The target is a PPOX class F420-dependent oxidoreductase from unclassified Streptomyces, a member of a family of enzymes that use the flavin-like cofactor F420.

Target sequence: MMPEEVRRSRYISLTTFRKNGTGVPTPVWHAVEGDQLFVLSRDDAWKIKRLRNDPRVEVAVCDLRGNVAEGAERYAGTGRLVEGEELSRIRRMLYRKYTWQYWLTDVPAMIFRRGKRPHAGIVVTL

Starting binder: DPLDFYIVFYSTLLNIAYEILKNKGKSKEEILKMLEGILEAALQMVQINGDDDEYKEFSKIIDKKYQKVVKKVLQ

A model of the two together, with the target as the first chain:
């Protein structure tokens, strides 16, 4: 069941895990639909590699810099990697949520497409 | 280096947004909200399109650029 604070927030701290069990939090944009949470990442980012090895995640509401308030609830879940149409759908969800700000992320990256790596989508179930 | 381009792109955008909104007579609160919105997009651009090391380096630099513009708003 998707916590309302997570549904409403602009950012979440998404924690993925190294093989030794160490959690690595990253502040991400996310969209929520039903009881699932959706994230976009470069497909060779460390968070993607960690998810291939260990599908566990933790989610917490954070600010734009990734700061989580003391005492904030942390939600355990699993992350599934997606591509193709599911990935395209995630891009559309992010466009709807972040509007002009998403355009600001997309435009400079498109200018440097020669060096750009493909994306992966992350579908989180809490 | 794409990281240098991103830094220049968003730093320039922060300064242009400040000048435009100031000249339109927008309130300090309105200007700060726009600057924060640009910072959000910059940080997430590298989170989506970069790796962890690129994010760490970029976030430190762009946050410093952002704070310089915020200082102009508040003086």
């Amino acid at each position: 069941m998707m916590p309302e604070e997570v549904r409403r927030s602009r950012y979440i701290s998404l924690t993925t895990f190294r093989k030794n069990g160490t959690g690595v939090p990253t502040p991400v944009w996310h969209a929520v639909e039903g009881d699932q949470l959706f994230v976009l990442s470069r497909d060779d980012a460390w968070k993607i590699k960690r998810l291939r090895n260990d599908p566990r995640v933790e989610v917490a509401v954070c600010d734009l810099r990734g700061n989580v308030a003391e005492g904030a609830e942390r939600y355990a879940g699993t992350g599934r990697l997606v591509e193709g149409e599911e990935l395209s759908r995630i891009r559309r969800m992010l466009y709807r949520k972040y509007t002009w700000q998403y355009w600001l992320t997309d435009v400079p990256a498109m200018i440097f497409r020669r060096g750009k790596r493909p994306h992966a989508g992350i579908v989180v179930t809490l | 280096d794409p990281l240098d381009f991103y830094i220049v792109f968003y730093s320039t955008l922060l300064n242009i947004a400040y000048e435009i909104l100031k000249n339109k007579g927008k309130s300090k609160e309105e200007i700060l909200k726009m600057l924060e919105g640009i910072l959000e997009a910059a940080l997430q651009m590298v989170q989506i399109n970069g790796d962890d090391d690129e994010y760490k380096e970029f976030s430190k630099i762009i946050d410093k650029k952002y704070q310089k513009v915020v200082k102009k708003v508040l003086q």

The starting design was a minibinder of 75 residues folded into three helices, and the first two did most of the touching. In helix 1, Phe5, Tyr6, Phe9 and Tyr10 lay along a greasy stretch of the target around Leu104, Pro108 and Phe112. In helix 2, Glu40 paired with the target's Arg10, Gln44 and Gln47 reached backbone on the strand near Pro27, and Ile48 sat against Leu40 and His119. Past the turn, Asp51, Asp52 and Glu54 faced the target's Arg42 and Arg50. Structures and binding outcomes alike were computed, by scoring interfaces that a model had generated, and nothing was measured. Each round changed the parent, meaning the best design so far.

### Round 1: N49H and D52E

With N49H and D52E made together, the binder was predicted to bind the target better, and the pair became the new parent. Asn49, late in helix 2, had touched the target's Ala109 and hydrogen-bonded to His119. His49 kept both and added Asp106 and the backbone of Thr105. At the start of helix 3, Glu52 kept Asp52's salt bridge with Arg50 and also reached Thr26 and the backbone of Lys47. Longer side chains that kept suitable polar chemistry probably helped, though the round can't divide the credit.

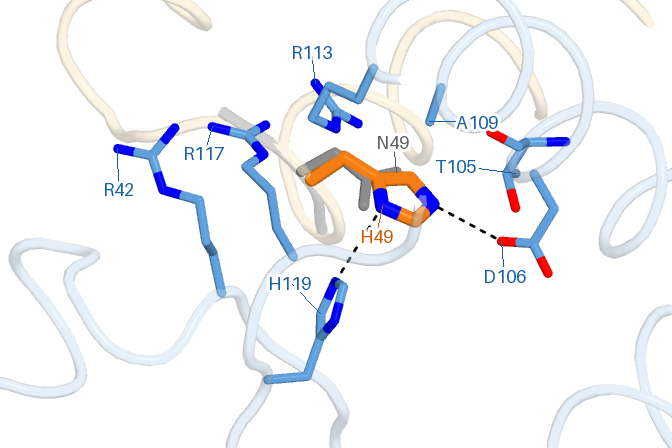
Close-up of N49H, with the old side chain in gray, the new one in orange and the target's Arg42, Thr105, Asp106, Ala109, Arg113, Arg117 and His119 in blue. These views use one predicted model apiece and draw its polar contacts as dashes; the text counts only contacts that most of the models share.

### Round 2: F9Y and Q44M

Under F9Y and Q44M, the interface was predicted to become far weaker, so the parent stayed. Gln44, in the middle of helix 2, had hydrogen-bonded to the backbone of the target's Pro27 and Trp29. Met44 still touched both residues, but it can't replace those bonds. In helix 1, Tyr9 kept Pro108 and lost Leu104. The missing hydrogen bonds are a likely part of the cost, but the two mutations weren't separated.

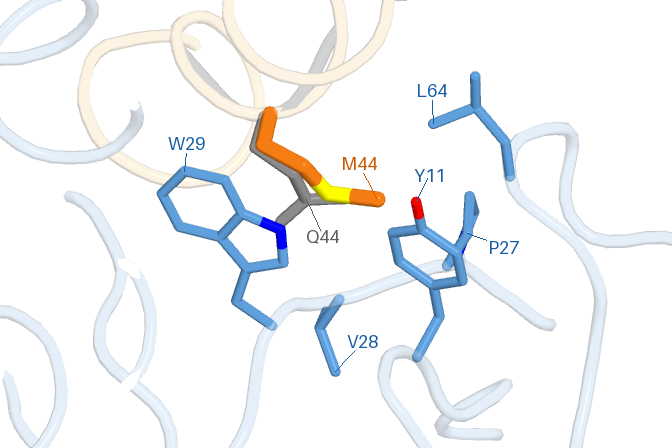
Close-up of Q44M beside the target's Tyr11, Pro27, Val28, Trp29 and Leu64.

### Round 3: P2E and G37A

Let's talk about P2E and G37A. Together they were predicted to help binding, and both were carried forward. Pro2, at the start of helix 1, had only rested on the target's Phe112. Glu2 kept that contact and formed salt bridges with Arg113 and Arg117. In helix 2, Ala37 kept Gly37's backbone hydrogen bond to Gln101 and gained contact with Trp100. A negative charge facing two arginines is an attractive explanation, but Ala37 may have contributed too.

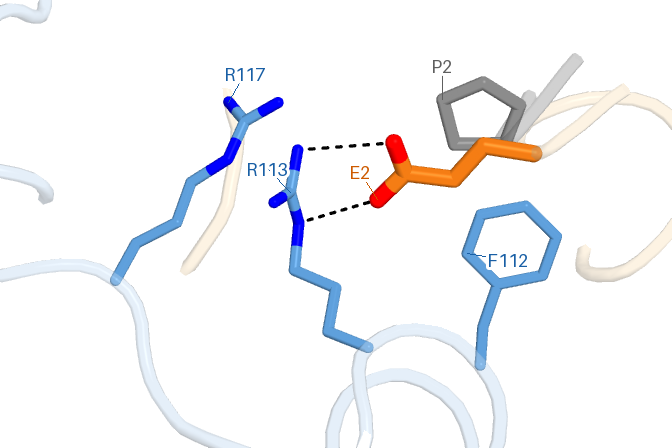
Close-up of P2E beside the target's Phe112, Arg113 and Arg117.

### Round 4: M45A

The parent was altered by M45A, and its predicted grip on the target was tightened. Ala45 joined the parent. Position 45 lies in helix 2 against the target's Thr105, and both the long methionine and the small alanine touched that residue. Nearby, Gln47 regained its hydrogen bond to the backbone of Pro27, while some other contacts disappeared. A smaller side chain may simply have fitted better here, but the contacts don't settle the matter.

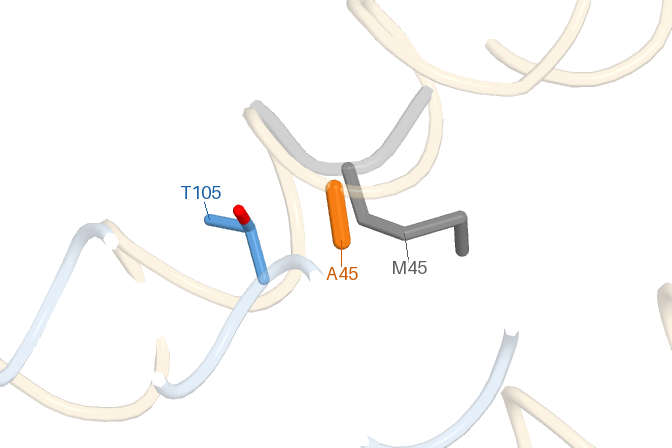
Close-up of M45A beside the target's Thr105.

### Round 5: A37S and E54D

A double change was made to the parent: A37S with E54D. The predicted outcome for binding was a decline, and neither mutation was kept. Ser37 held the same contacts in helix 2 as Ala37, with the target's Trp100 and Gln101. In helix 3, Glu54 had formed a salt bridge with Arg42, while Asp54 made no steady contact. Aspartate carries the same charge on a shorter side chain, so lost reach may explain some of the decline.

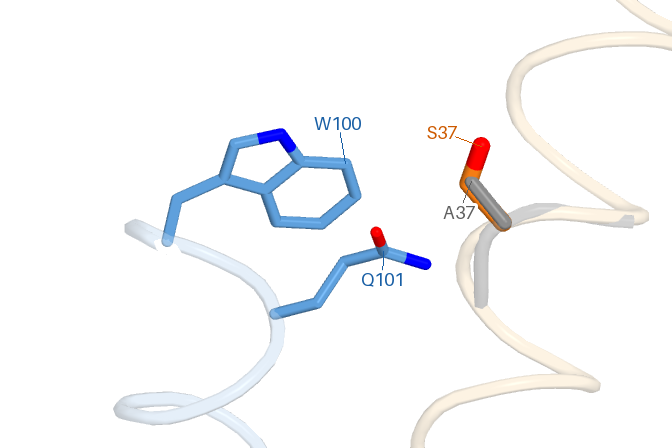
Close-up of A37S beside the target's Trp100 and Gln101.

### Round 6: D1S and I20V

With D1S and I20V in place, the binder was predicted to bind the target about equally well, so the parent was left unchanged. Residue 1, at the loose front end, only grazed the target's Phe112 as either aspartate or serine. Residue 20, in helix 1, had no steady target contact before or after. Small changes at positions with so little contact would be expected to matter little.

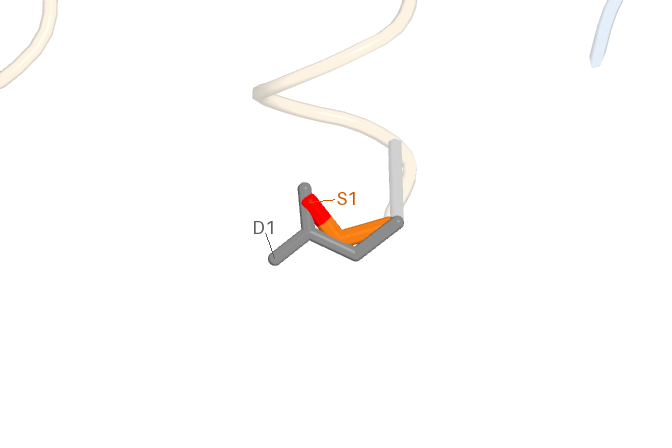
Close-up of D1S, where no target residue is near enough to be drawn.

### Round 7: L43W and Y66G

Under L43W and Y66G, the interface was predicted to become far weaker, and the parent stood. Leu43, in helix 2, had rested on the target's Leu64. Trp43 covered Leu64 and Arg65, yet Leu39 lost its own contact with Leu64 and Gln47 lost the backbone of Pro27. In helix 3, Tyr66 had only brushed Arg65, and Gly66 touched nothing steadily. The bulky tryptophan may have disturbed its neighbors, but Y66G could also have done harm.

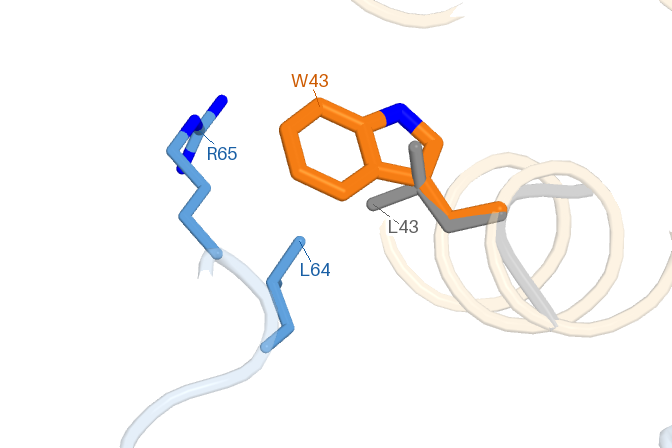
Close-up of L43W beside the target's Leu64 and Arg65.

### Round 8: A45E and E52R

Next come A45E and E52R. Together they were predicted to hurt binding badly, and the parent was retained. Glu45 still touched the target's Thr105 from helix 2. In helix 3, Glu52 had bridged to Arg50, touched Thr26 and Trp46, and bonded to the backbone of Lys47. Arg52 kept only a faint touch on Trp46. Placing a positive charge near Arg50 and Lys47 probably cost binding, though A45E may share the blame.

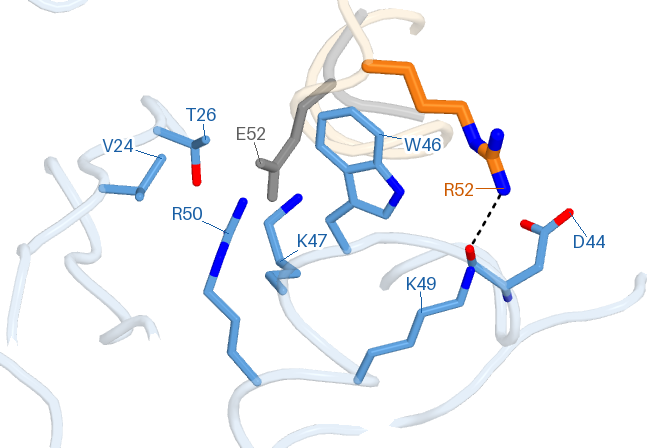
Close-up of E52R beside the target's Val24, Thr26, Asp44, Trp46, Lys47, Lys49 and Arg50.

### Round 9: Y10L

The parent was altered by Y10L, and its predicted grip on the target was loosened severely. The mutation was dropped. Tyr10, in helix 1, had touched the target's Leu104 and Pro108 while its side chain hydrogen-bonded to the backbone of Leu104. Leu10 made no steady contact at all. Leucine is greasy but has neither the aromatic ring nor the hydroxyl, so greasiness alone was apparently not enough.

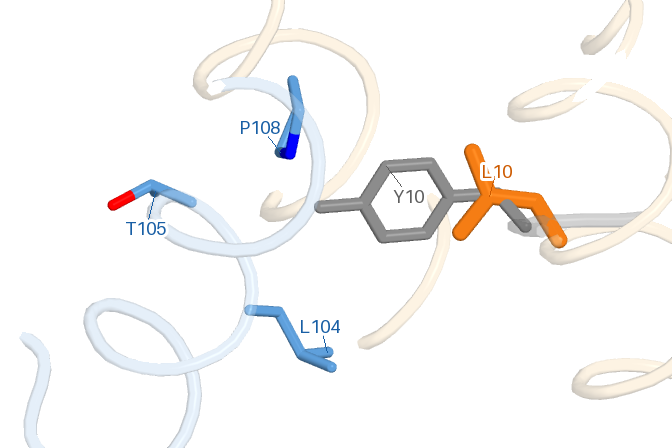
Close-up of Y10L beside the target's Leu104, Thr105 and Pro108.

### Round 10: F5Y and I48R

Another double change was made: F5Y with I48R. The predicted outcome was a decline, and the parent remained in place. In helix 1, Phe5 had touched the target's Pro108, Ile111 and Phe112, and Tyr5 kept only Phe112. In helix 2, Arg48 held Ile48's contacts with Leu40 and His119, then added Tyr102, Thr105 and a salt bridge with Asp106. More contacts did not bring a better prediction. The loss around Phe5 may have outweighed them.

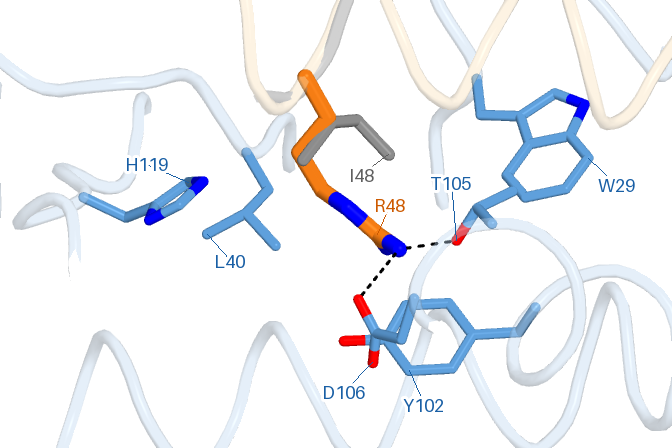
Close-up of I48R beside the target's Trp29, Leu40, Tyr102, Thr105, Asp106 and His119.

### Round 11: Y10Q

With Y10Q, the binder was predicted to bind the target far worse, so Tyr10 stayed in the parent. Gln10 only skimmed the target's Leu104 and Pro108, and the hydrogen bond to Leu104's backbone was gone. Glutamine is polar but has no aromatic ring, which suggests that polarity alone can't do tyrosine's job here.

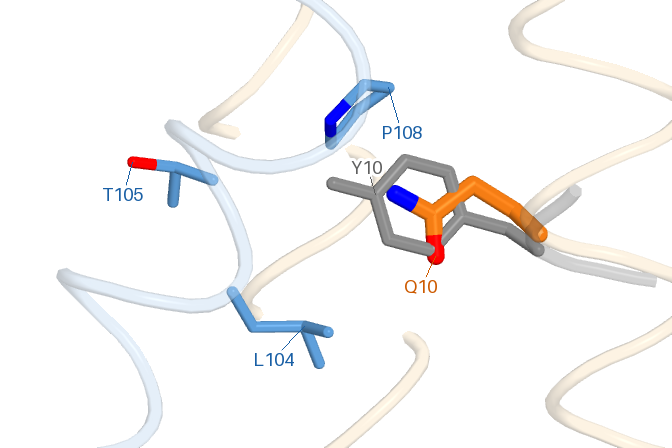
Close-up of Y10Q beside the target's Leu104, Thr105 and Pro108.

### Round 12: D1L

Under D1L, the interface was predicted to become neither clearly stronger nor clearly weaker, and the parent was kept. Leu1 grazed the target's Arg42 and Arg117, where Asp1 had grazed Phe112. Glu2's salt bridge with Arg117 disappeared, but its bridge with Arg113 was not lost. The front end again made little firm contact, which probably explains the muted effect.

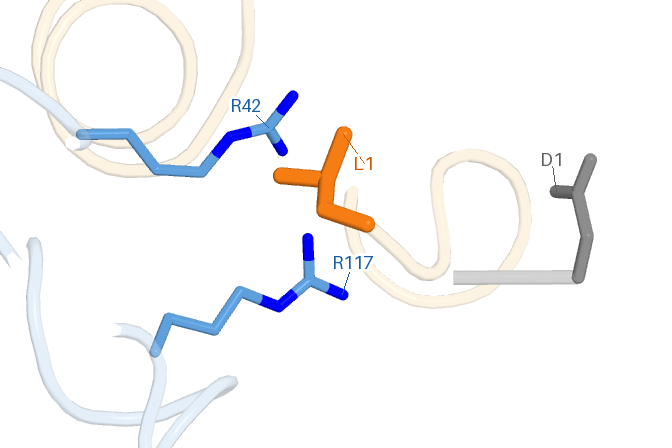
Close-up of D1L, with the old binder laid onto the new pose, beside the target's Arg42 and Arg117.

### Round 13: F5L and L39A

F5L and L39A came as a pair. They were predicted to hurt binding, and the parent went on without them. In helix 1, Leu5 kept the target's Phe112 but lost Pro108 and Ile111. In helix 2, Leu39 had rested on Leu64, which Ala39 failed to reach. Both mutations removed greasy surface, a plausible reason for the decline, but their shares remain unknown.

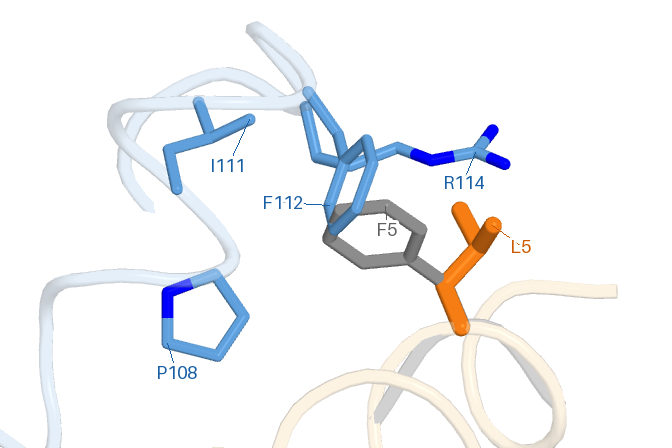
Close-up of F5L beside the target's Pro108, Ile111, Phe112 and Arg114.

### Round 14: Y10D

The parent was altered by Y10D, and its predicted grip was again loosened severely. Tyr10 was retained. Asp10 lost every steady contact that the tyrosine had made with the target's Leu104 and Pro108, and Phe9 beside it lost Leu104 as well. A short, charged side chain is a poor match for this greasy patch, which likely contributed.

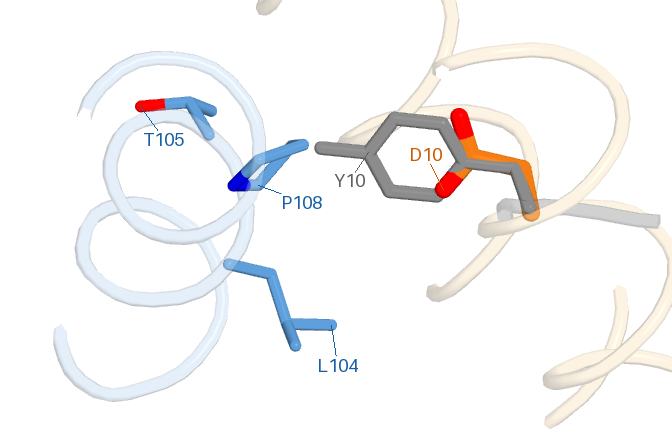
Close-up of Y10D beside the target's Leu104, Thr105 and Pro108.

### Round 15: L13M and E54G

The next change to the parent was L13M with E54G. A decline in binding was predicted, and the parent was unchanged. Leu13, in helix 1, had sat firmly against the target's Leu104, while Met13 met it only lightly. In helix 3, Gly54 has no side chain to replace Glu54's salt bridge with Arg42. That lost charge pair may have mattered, but L13M was not tested alone.

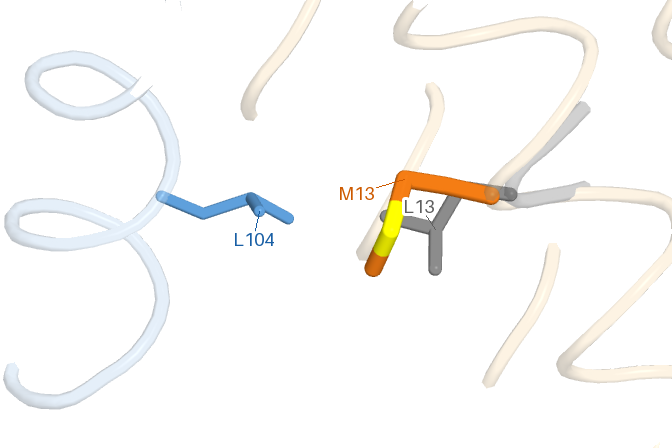
Close-up of L13M beside the target's Leu104.

### Round 16: F5Y and Y10S

With F5Y and Y10S, the binder was predicted to bind the target far worse, and both were discarded. Tyr5 again kept the target's Phe112 without Pro108 or Ile111. Ser10 made no steady contact. Serine has a hydroxyl but no ring, so losing the aromatic surface at position 10 probably contributed, alongside whatever F5Y cost.

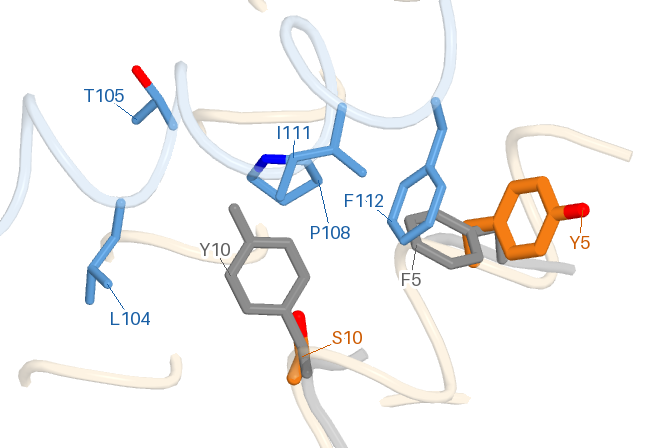
Close-up of F5Y and Y10S beside the target's Leu104, Thr105, Pro108, Ile111 and Phe112.

### Round 17: E40R and H49W

Under E40R and H49W, the interface was predicted to become far weaker, so the parent was kept. Glu40, in helix 2, had formed a salt bridge with the target's Arg10, and Arg40 put like charge beside it. Trp49 touched more residues, including Arg113 and Arg117, but lost His49's hydrogen bonds to Asp106, His119 and Thr105's backbone. Charge repulsion at Arg10 is a likely factor, though the damage can't be divided.

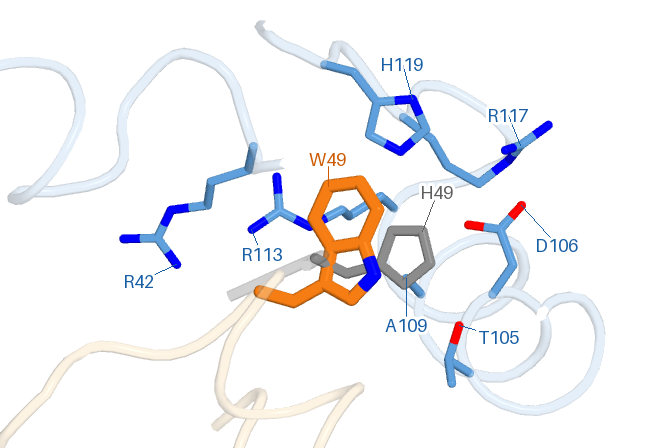
Close-up of H49W beside the target's Arg42, Thr105, Asp106, Ala109, Arg113, Arg117 and His119.

### Round 18: I38K

Let's look at I38K. It was predicted to hurt binding, and Ile38 was kept. In helix 2, Ile38 had lightly met the target's Trp100, and Lys38 made the firmer contact. The contacts therefore don't explain the decline. Perhaps a charged side chain was simply less at ease there than a greasy one.

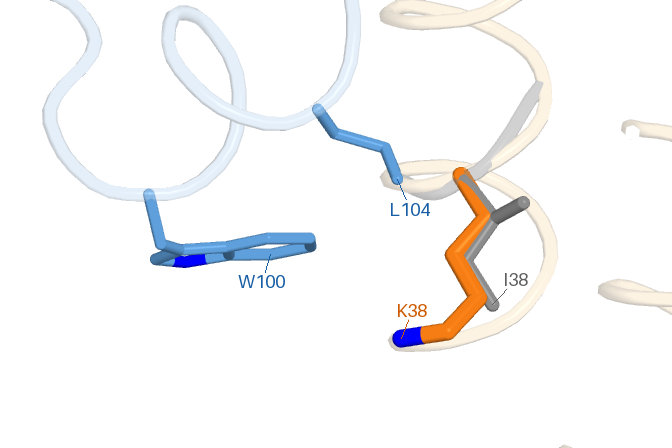
Close-up of I38K beside the target's Trp100 and Leu104.

### What this target wants from a binder

The best design overall was the parent from round 4, carrying P2E, G37A, M45A, N49H and D52E. It was predicted to bind far better than the starting design.

Final binder: DELDFYIVFYSTLLNIAYEILKNKGKSKEEILKMLEAILEAALQAVQIHGDEDEYKEFSKIIDKKYQKVVKKVLQ

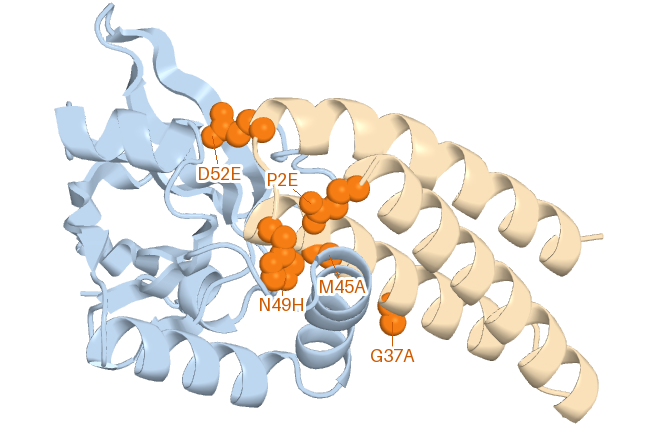
The whole final complex, with the target in pale blue, the binder in pale orange and the side chains that differ from the start as orange spheres.

The clearest lesson concerns position 10. The predictions favor tyrosine against the target's Leu104 and Pro108, where leucine, glutamine and aspartate each failed badly alone, and serine failed in a pair. Phenylalanine at position 5 also looks worth keeping, since tyrosine and leucine both lost contacts there, though always alongside another mutation.

Around the target's arginines, the predictions favor acidic side chains with enough reach: glutamate at 2, 40, 52 and 54, facing Arg113 and Arg117, Arg10, Arg50, and Arg42. Arginine at 40 or 52 is best avoided, although each was tried only in a pair. Glutamine at 44 and histidine at 49 appear to suit the polar groups they meet, with the same caution.

Alanine is favored over methionine at 45, and isoleucine over lysine at 38. Position 1 seems free to vary. Extra contacts are no guarantee: Trp43, Arg48, Trp49 and Lys38 all gained some in designs predicted to be worse.